The problem at this site is how to cover a patch that is part greasy and part charged. Two tryptophans and an alanine offer nonpolar surface, but acidic side chains and an arginine lie among them, and a serine-rich loop runs alongside. A binder has to shield the former without leaving the polar groups short of partners.

The target is a DUF721 domain-containing protein from Stagnimonas aquatica: MTFVSAERLDAHLHRSAVLQRGLLARAARLAELDRAFRQWLSPLGPWARHVRLANLEGERVALLVTSAAALTPLRYRQSELLDWFSARTGSSCTRLNITVRSSATTGRLGV

The starting binder is a nanobody: DVQLQASGGGSVQAGGSLRLSCVASQNIDSFNFMGWYRQVPGSQRERVALISSEGKAYAGSVEGRFTISRDNAKNSIYLQMNNLKPEDSAVYYCRAYMGQNYWGQGTQVTVSS

The predicted pose of the binder on its target:
């Protein structure tokens, strides 16, 4: 039976810390972009309060909405949304995915 | 209200360069973004390049050859077009977005082989 060397254990812990820092940095950048996005979106209508940026990966922008009332306005503005994200991030955003989720905080059944 | 004046189009041989300019009637810091689009008769207008205070983005077909820039003091954006190809021939339009779209008049770019 061989013991795990301190060098091997140390390397494992280092890789985990690097991965964790990368995930936190990405989460911080995504939160910052969501804040700017919501600030930009807010004056367009009351439906904007139901919209959050869930992810931005490659050419795809993923939005989360907590009310179906936001779906039509978002689809109507799809090209403008993609252009806004492209101009701000430097990535060529070409796809918009929207996921609808019912608010779980109200205890309501269904979507 | 917001007016955009585009200029700098013309005819060049393939491999040549042109620089487009777009002057806005107001401070461009107020726009969410500006950009250049192009259209060939019978086709939809397509995105070429976008710029904001935060970044720039390019269509894949022009990346590495075209450069968008802005000069806030002159309320202007520019498109430097290098190594032009016949497929770059189109009418180029300047756009600004601030709650709604504002479009400039087109400027023709013609690239002969």

Numbering is sequential along each chain, with no antibody scheme. All structures here are computed, and every verdict on binding is a prediction from the modeled interface, not a measurement.

At the start, the nanobody's Y37, R47 and R95 converge on target D83, while its F33, L50 and S52 surround target A87. Its CDR3 reaches target W40 and E80. Each mutant is compared with the parent, meaning the best design so far.

## Mutant 1: F33I and Y58L

Combining F33I in CDR1 with Y58L in CDR2 ranks far lower than the parent. F33 lies against target D83, W84 and A87, whereas Y58 only grazes target S92. The mutant cannot be placed reliably on the target, so there are no new contacts to read. Two aromatic rings go at once, and this result alone cannot divide the blame.

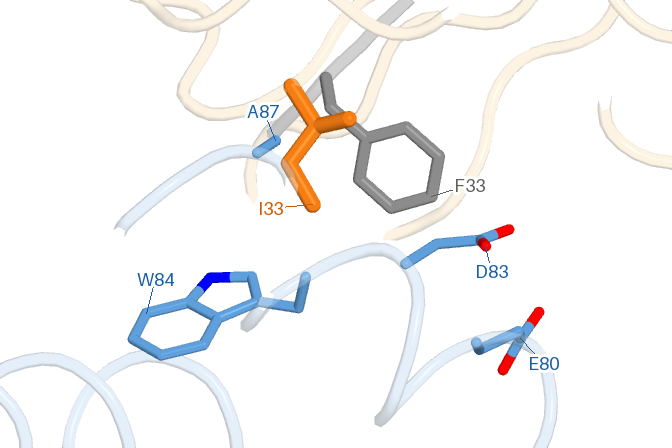
F33I near target E80, D83, W84 and A87, with the old side chain gray, the new one orange and target residues blue. Each close-up shows one of several predicted models, with close polar atoms joined by dashes; the description keeps to bonds found in a majority of the models.

## Mutant 2: G55A

G55A, in CDR2, ranks higher. The glycine makes a backbone-to-backbone hydrogen bond with target A87, and the alanine instead rests against T89 at the helix end. The small added nonpolar contact, or perhaps a less flexible loop, seems to outweigh that bond. A55 is carried forward.

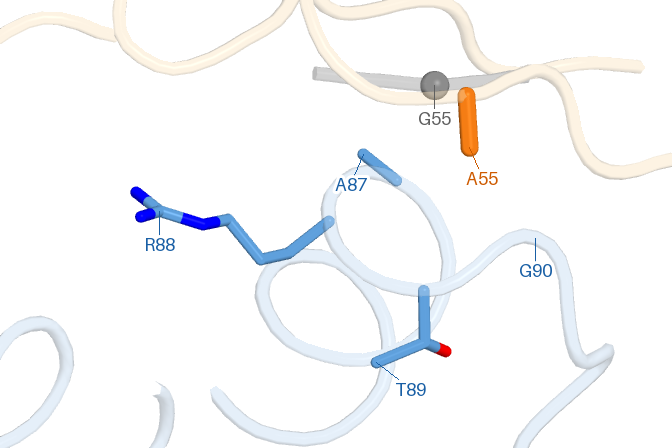
G55A beside target A87, R88, T89 and G90.

## Mutant 3: F33I

With F33I alone, the design ranks far lower. The ring's contacts with target D83, W84 and A87 give way to an uncertain binding arrangement. Isoleucine is also hydrophobic, so shape is the likely issue: a branched chain cannot supply a broad, flat face. This mutation could be enough to explain mutant 1.

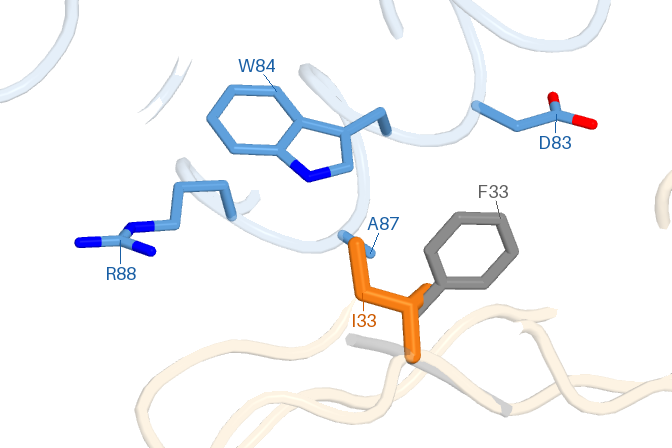
F33I laid onto the earlier design's pose, with target D83, W84, A87 and R88.

## Mutant 4: S52W

Putting S52W into CDR2 gives a mutant that ranks far lower. The serine sits against target A87 and hydrogen-bonds to its backbone, while the tryptophan version finds no dependable placement. A residue this close to the helix probably has no room for an indole, and the hydroxyl is lost too.

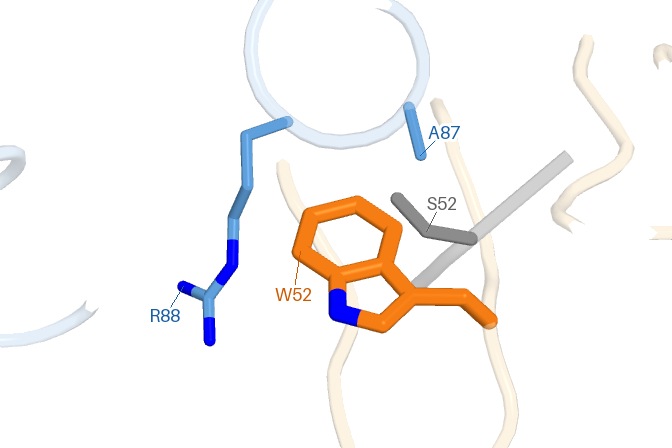
S52W next to target A87 and R88.

## Mutant 5: L50Y and Y58E

The CDR2 pair L50Y and Y58E ranks far lower. L50 normally covers target D83 and A87, with Y58 at the rim near S92, but the model cannot settle on a complex for the mutant. Tyrosine may crowd the helix, or glutamate may be a poor substitute for the ring at 58. The two effects are not separated.

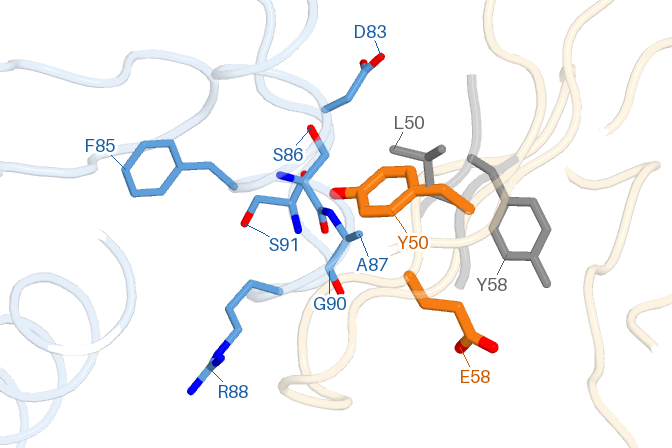
L50Y and Y58E laid onto the earlier design's pose, with target D83, F85, S86, A87, R88, G90 and S91.

## Mutant 6: L50K and Y97W

L50K together with Y97W, in CDR3, also ranks far lower. The parent's L50 contacts target D83 and A87, and its Y97 contacts W40 and E80; the mutant's position is too uncertain to compare. Lysine might seem a partner for D83, but that acid already has two arginines, and burying another charge could be costly. The larger ring at 97 may contribute as well.

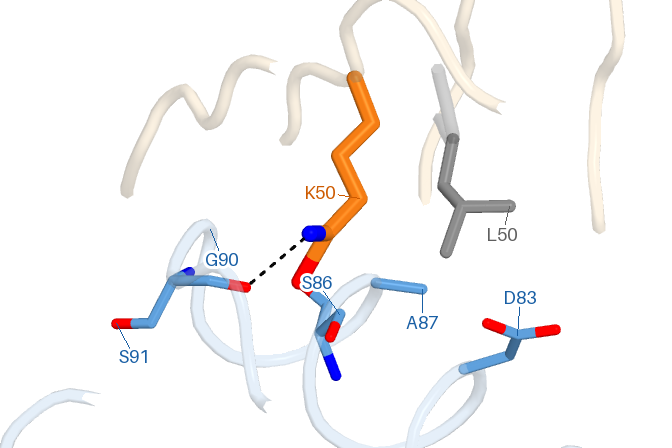
L50K among target D83, S86, A87, G90 and S91.

## Mutant 7: E54V and A55G

Making E54V and reverting with A55G ranks lower. Valine touches target R88, as the glutamate does. Glycine gives up the T89 contact and only brushes A87, without regaining its original hydrogen bond. That agrees with the preference for A55 in mutant 2, though valine's own effect stays unknown.

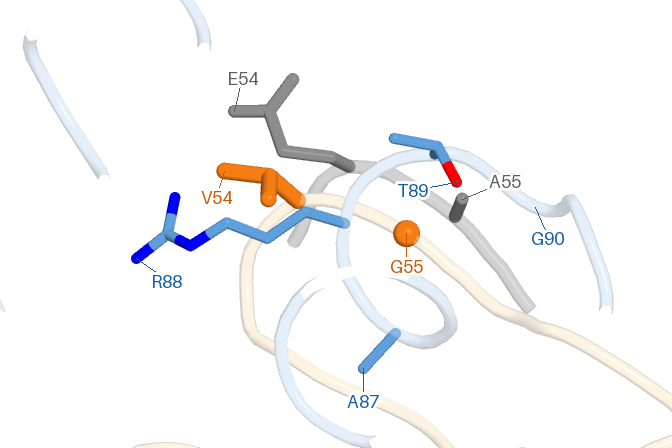
A55G and E54V with target A87, R88, T89 and G90.

## Mutant 8: Y97R

The Y97R mutant ranks lower than the parent. Tyrosine lies across target W40 and E80, and although arginine could in principle pair with E80, no trustworthy complex emerges. The ring's fit probably matters more here than a possible charge pair, especially with target R77 nearby.

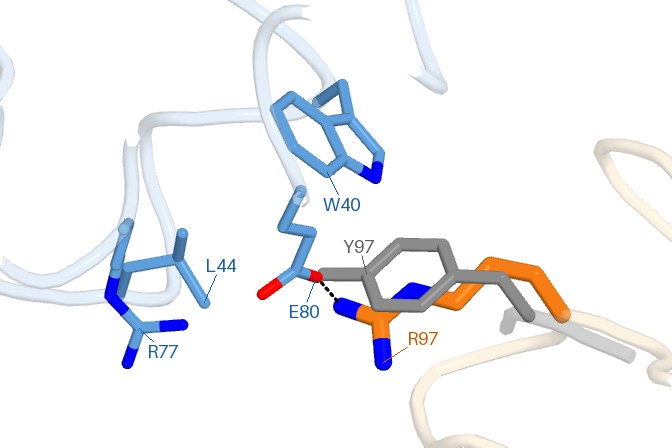
Y97R near target W40, L44, R77 and E80.

## Mutant 9: E54Y

E54Y, in CDR2, ranks higher. Despite its opposite charge, the glutamate simply rests against target R88. Tyrosine keeps that contact and adds a hydrogen bond. Arginine has a long aliphatic stem and a flat polar head, so a ring bearing a hydroxyl plausibly suits both parts. Y54 joins A55 in the parent.

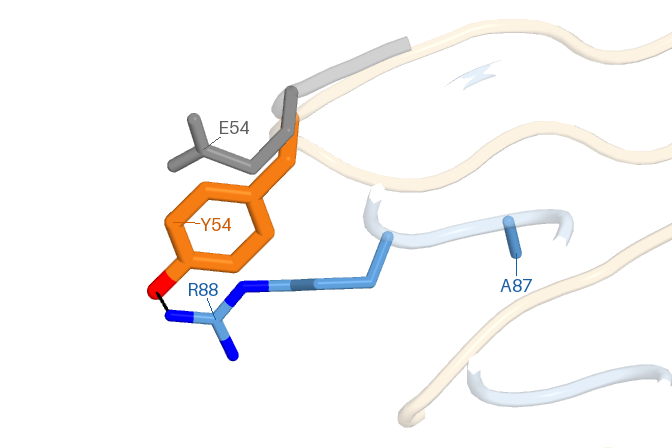
E54Y beside target A87 and R88.

## Mutant 10: S53D

S53D leaves the ranking about level. Neither serine nor aspartate at this CDR2 position keeps up any contact with the target, so the new charge apparently has nothing to act on. The parent retains S53.

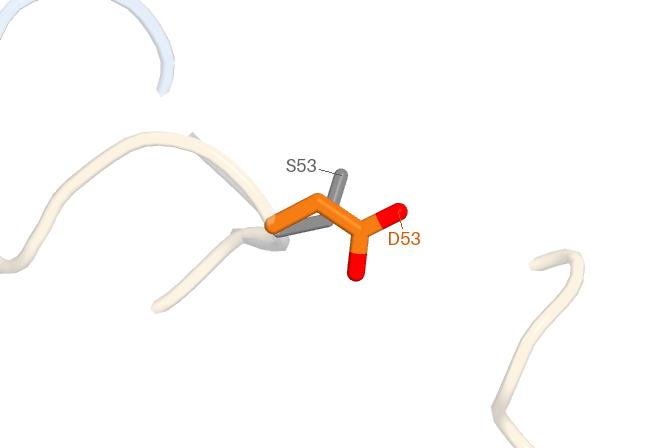
S53D, with no target residue close enough to draw.

## Mutant 11: Y54R

Swapping in Y54R ranks far lower. The arginine still lies along target R88, but the tyrosine's hydrogen bond is gone and two positive charges are now close together. Repulsion is the natural inference.

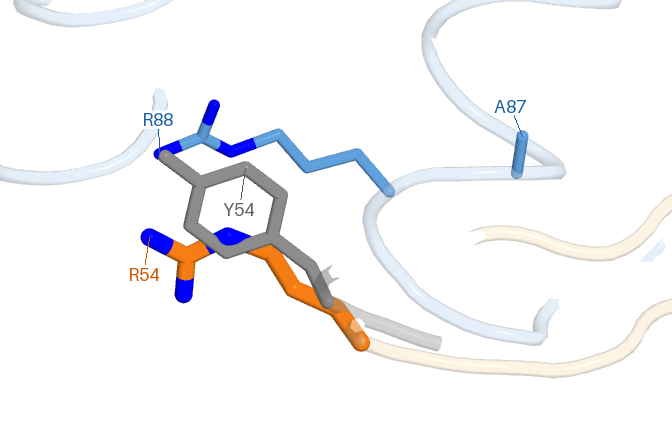
Y54R with target A87 and R88.

## Mutant 12: Y58R

With Y58R, the nanobody ranks far lower. The tyrosine only skims target S92, and the arginine skims G90 and S91, which hardly explains so large a drop. However, the neighboring binder residue A57 loses its contacts with target S86 and G90. Y58 may therefore help hold this stretch of CDR2 in place.

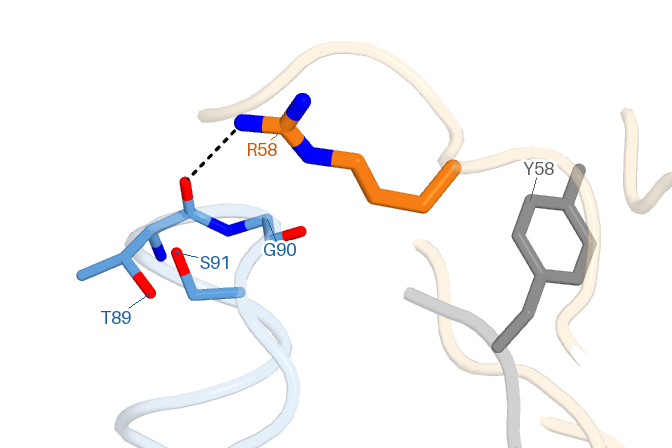
Y58R with the old binder laid onto the new pose, near target T89, G90 and S91.

## Mutant 13: Y54D

Y54D ranks lower. The aspartate stays against target R88 and forms a salt bridge in place of the tyrosine's hydrogen bond. An exposed charge pair competes with water, and a short side chain covers less of the arginine, which may be why the ring is preferred.

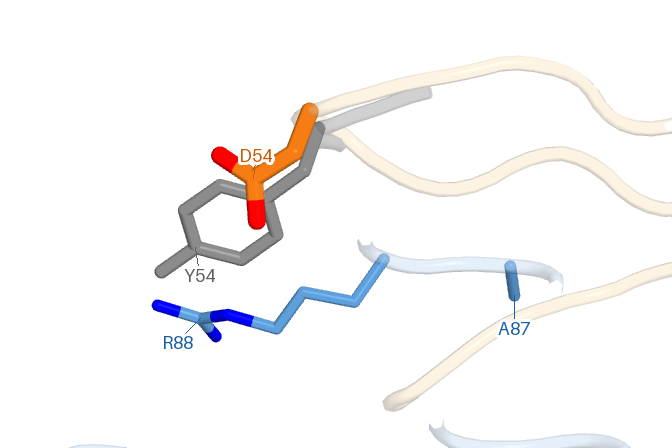
Y54D alongside target A87 and R88.

## Mutant 14: K56T and N101S

K56T in CDR2 plus N101S in CDR3 ranks higher. Lysine and threonine both make only glancing contact with target G90. N101, hydrogen-bonded to target E80 in the starting design, hardly reaches it in this parent, and serine has no lasting contact. The contacts do not explain the gain, and neither mutation can take sole credit. Both are carried forward.

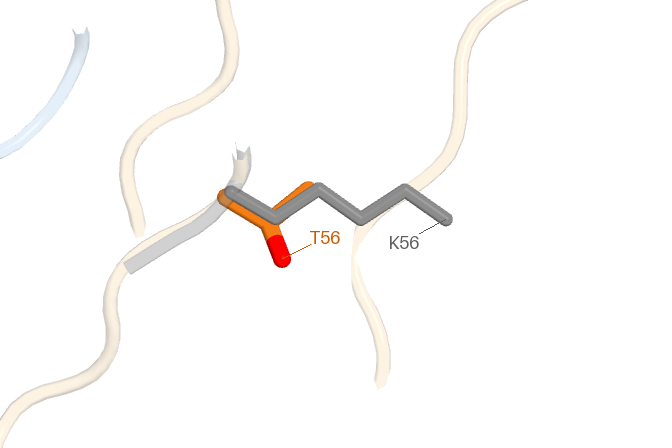
K56T, with no target residue near enough to be shown.

## Mutant 15: N32Y and L50V

Pairing N32Y in CDR1 with L50V ranks about the same as the parent. Tyrosine turns a faint contact with target W40 and W84 into a fuller one. Valine keeps A87 but trades D83 for S86. A gain may be cancelling a loss, or both may be neutral. Neither is kept.

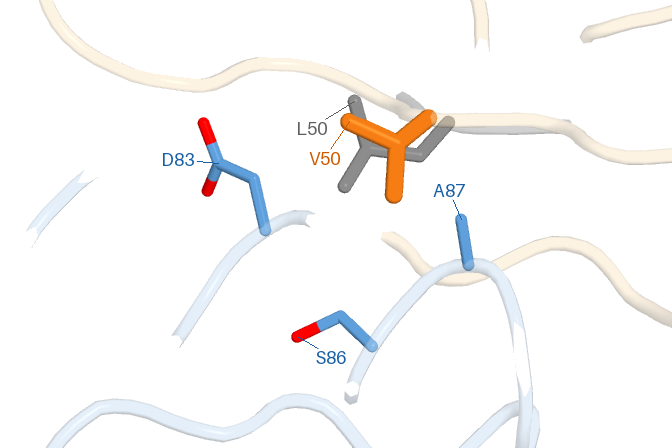
L50V near target D83, S86 and A87.

## Mutant 16: Y54D

Tried on the parent that now carries T56 and S101, Y54D again ranks lower. The aspartate once more touches target R88 and forms a salt bridge, replacing the tyrosine's ring and hydrogen bond. The preference for tyrosine thus holds in both backgrounds.

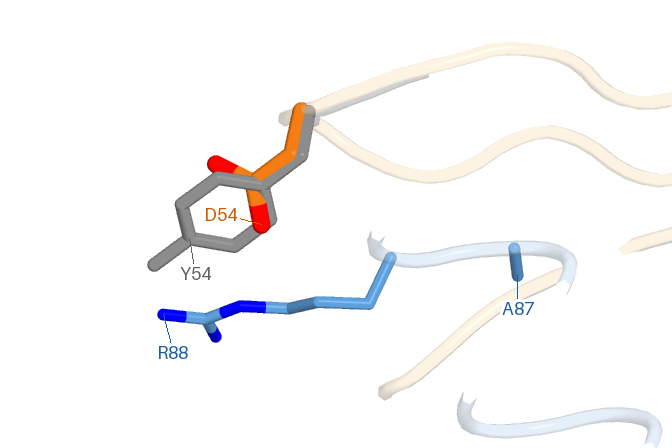
Y54D and the nearby target residues A87 and R88.

## Mutant 17: F33W and T56V

F33W with T56V makes no real difference to the ranking. Tryptophan keeps the contacts with target D83, W84 and A87 and extends to E80, while valine, like threonine, just grazes G90. Set against F33I, this suggests that position 33 needs an aromatic face, with no evident benefit from enlarging it. The parent stays unchanged.

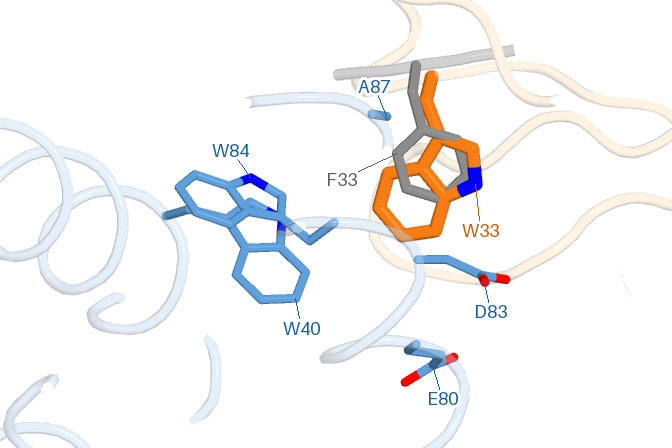
F33W with target W40, E80, D83, W84 and A87.

## Mutant 18: Y54D and A55Y

The double mutant Y54D and A55Y ranks far lower. Y55 spreads over target R88, T89 and G90, where alanine meets only T89, and binder Y97 gains a hydrogen bond to target W40. But D54 now has no stable contact, even with R88. Since Y54D alone keeps its salt bridge and costs less, the bulky neighbor probably displaces it.

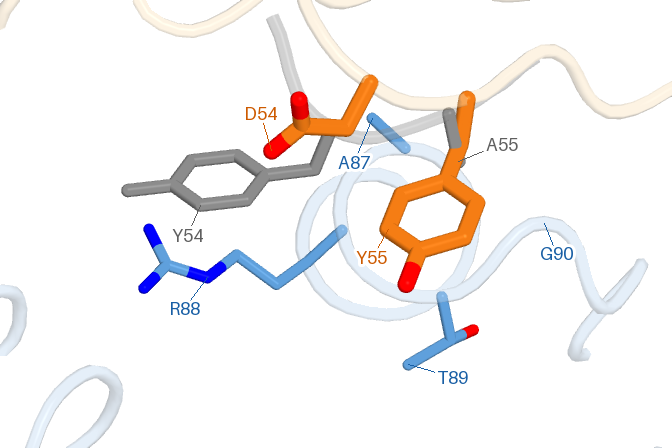
A55Y and Y54D with target A87, R88, T89 and G90.

## What this target wants

The best design is mutant 14, carrying E54Y, G55A, K56T and N101S: DVQLQASGGGSVQAGGSLRLSCVASQNIDSFNFMGWYRQVPGSQRERVALISSYATAYAGSVEGRFTISRDNAKNSIYLQMNNLKPEDSAVYYCRAYMGQSYWGQGTQVTVSS

It ranks far higher than the start, and its predicted interface is moderately confident.

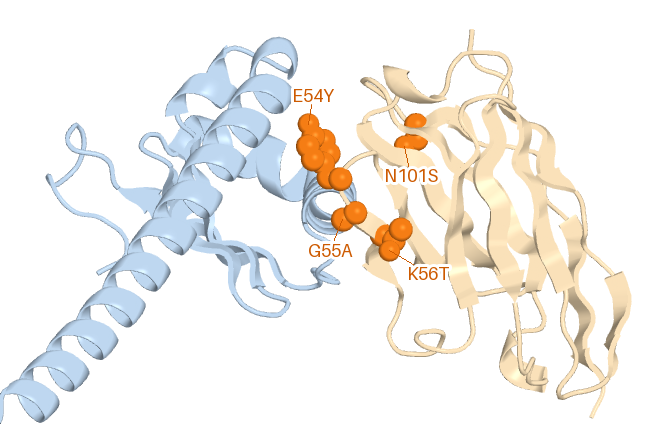
The whole final complex, with the target pale blue, the binder pale orange and the side chains that differ from the start as orange spheres.

The predictions favor keeping a polar center, although its residues were never mutated. Binder Y37 hydrogen-bonds to target D83, R47 and R95 form salt bridges with it, and R47 also bonds to S86, S92 and the C93 backbone.

Around that center, they favor an aromatic at binder position 33 against target W84, a modest aliphatic residue at 50 and serine at 52 against A87, and tyrosine at 97 over W40 and E80. At the helix end, they favor tyrosine at 54 for target R88 and alanine at 55 for T89. Y58, whose backbone hydrogen-bonds to target S92 in the best design, is worth keeping along with A57. T56 and S101 are favored as a pair, for reasons that remain unclear.

The changes to avoid, on these predictions, are isoleucine at 33, bulk at 52, arginine at 58 or 97, and charge at 54, above all positive charge. Large or charged residues at 50 and bulk at 55 are also suspect, though they were tested only in combinations.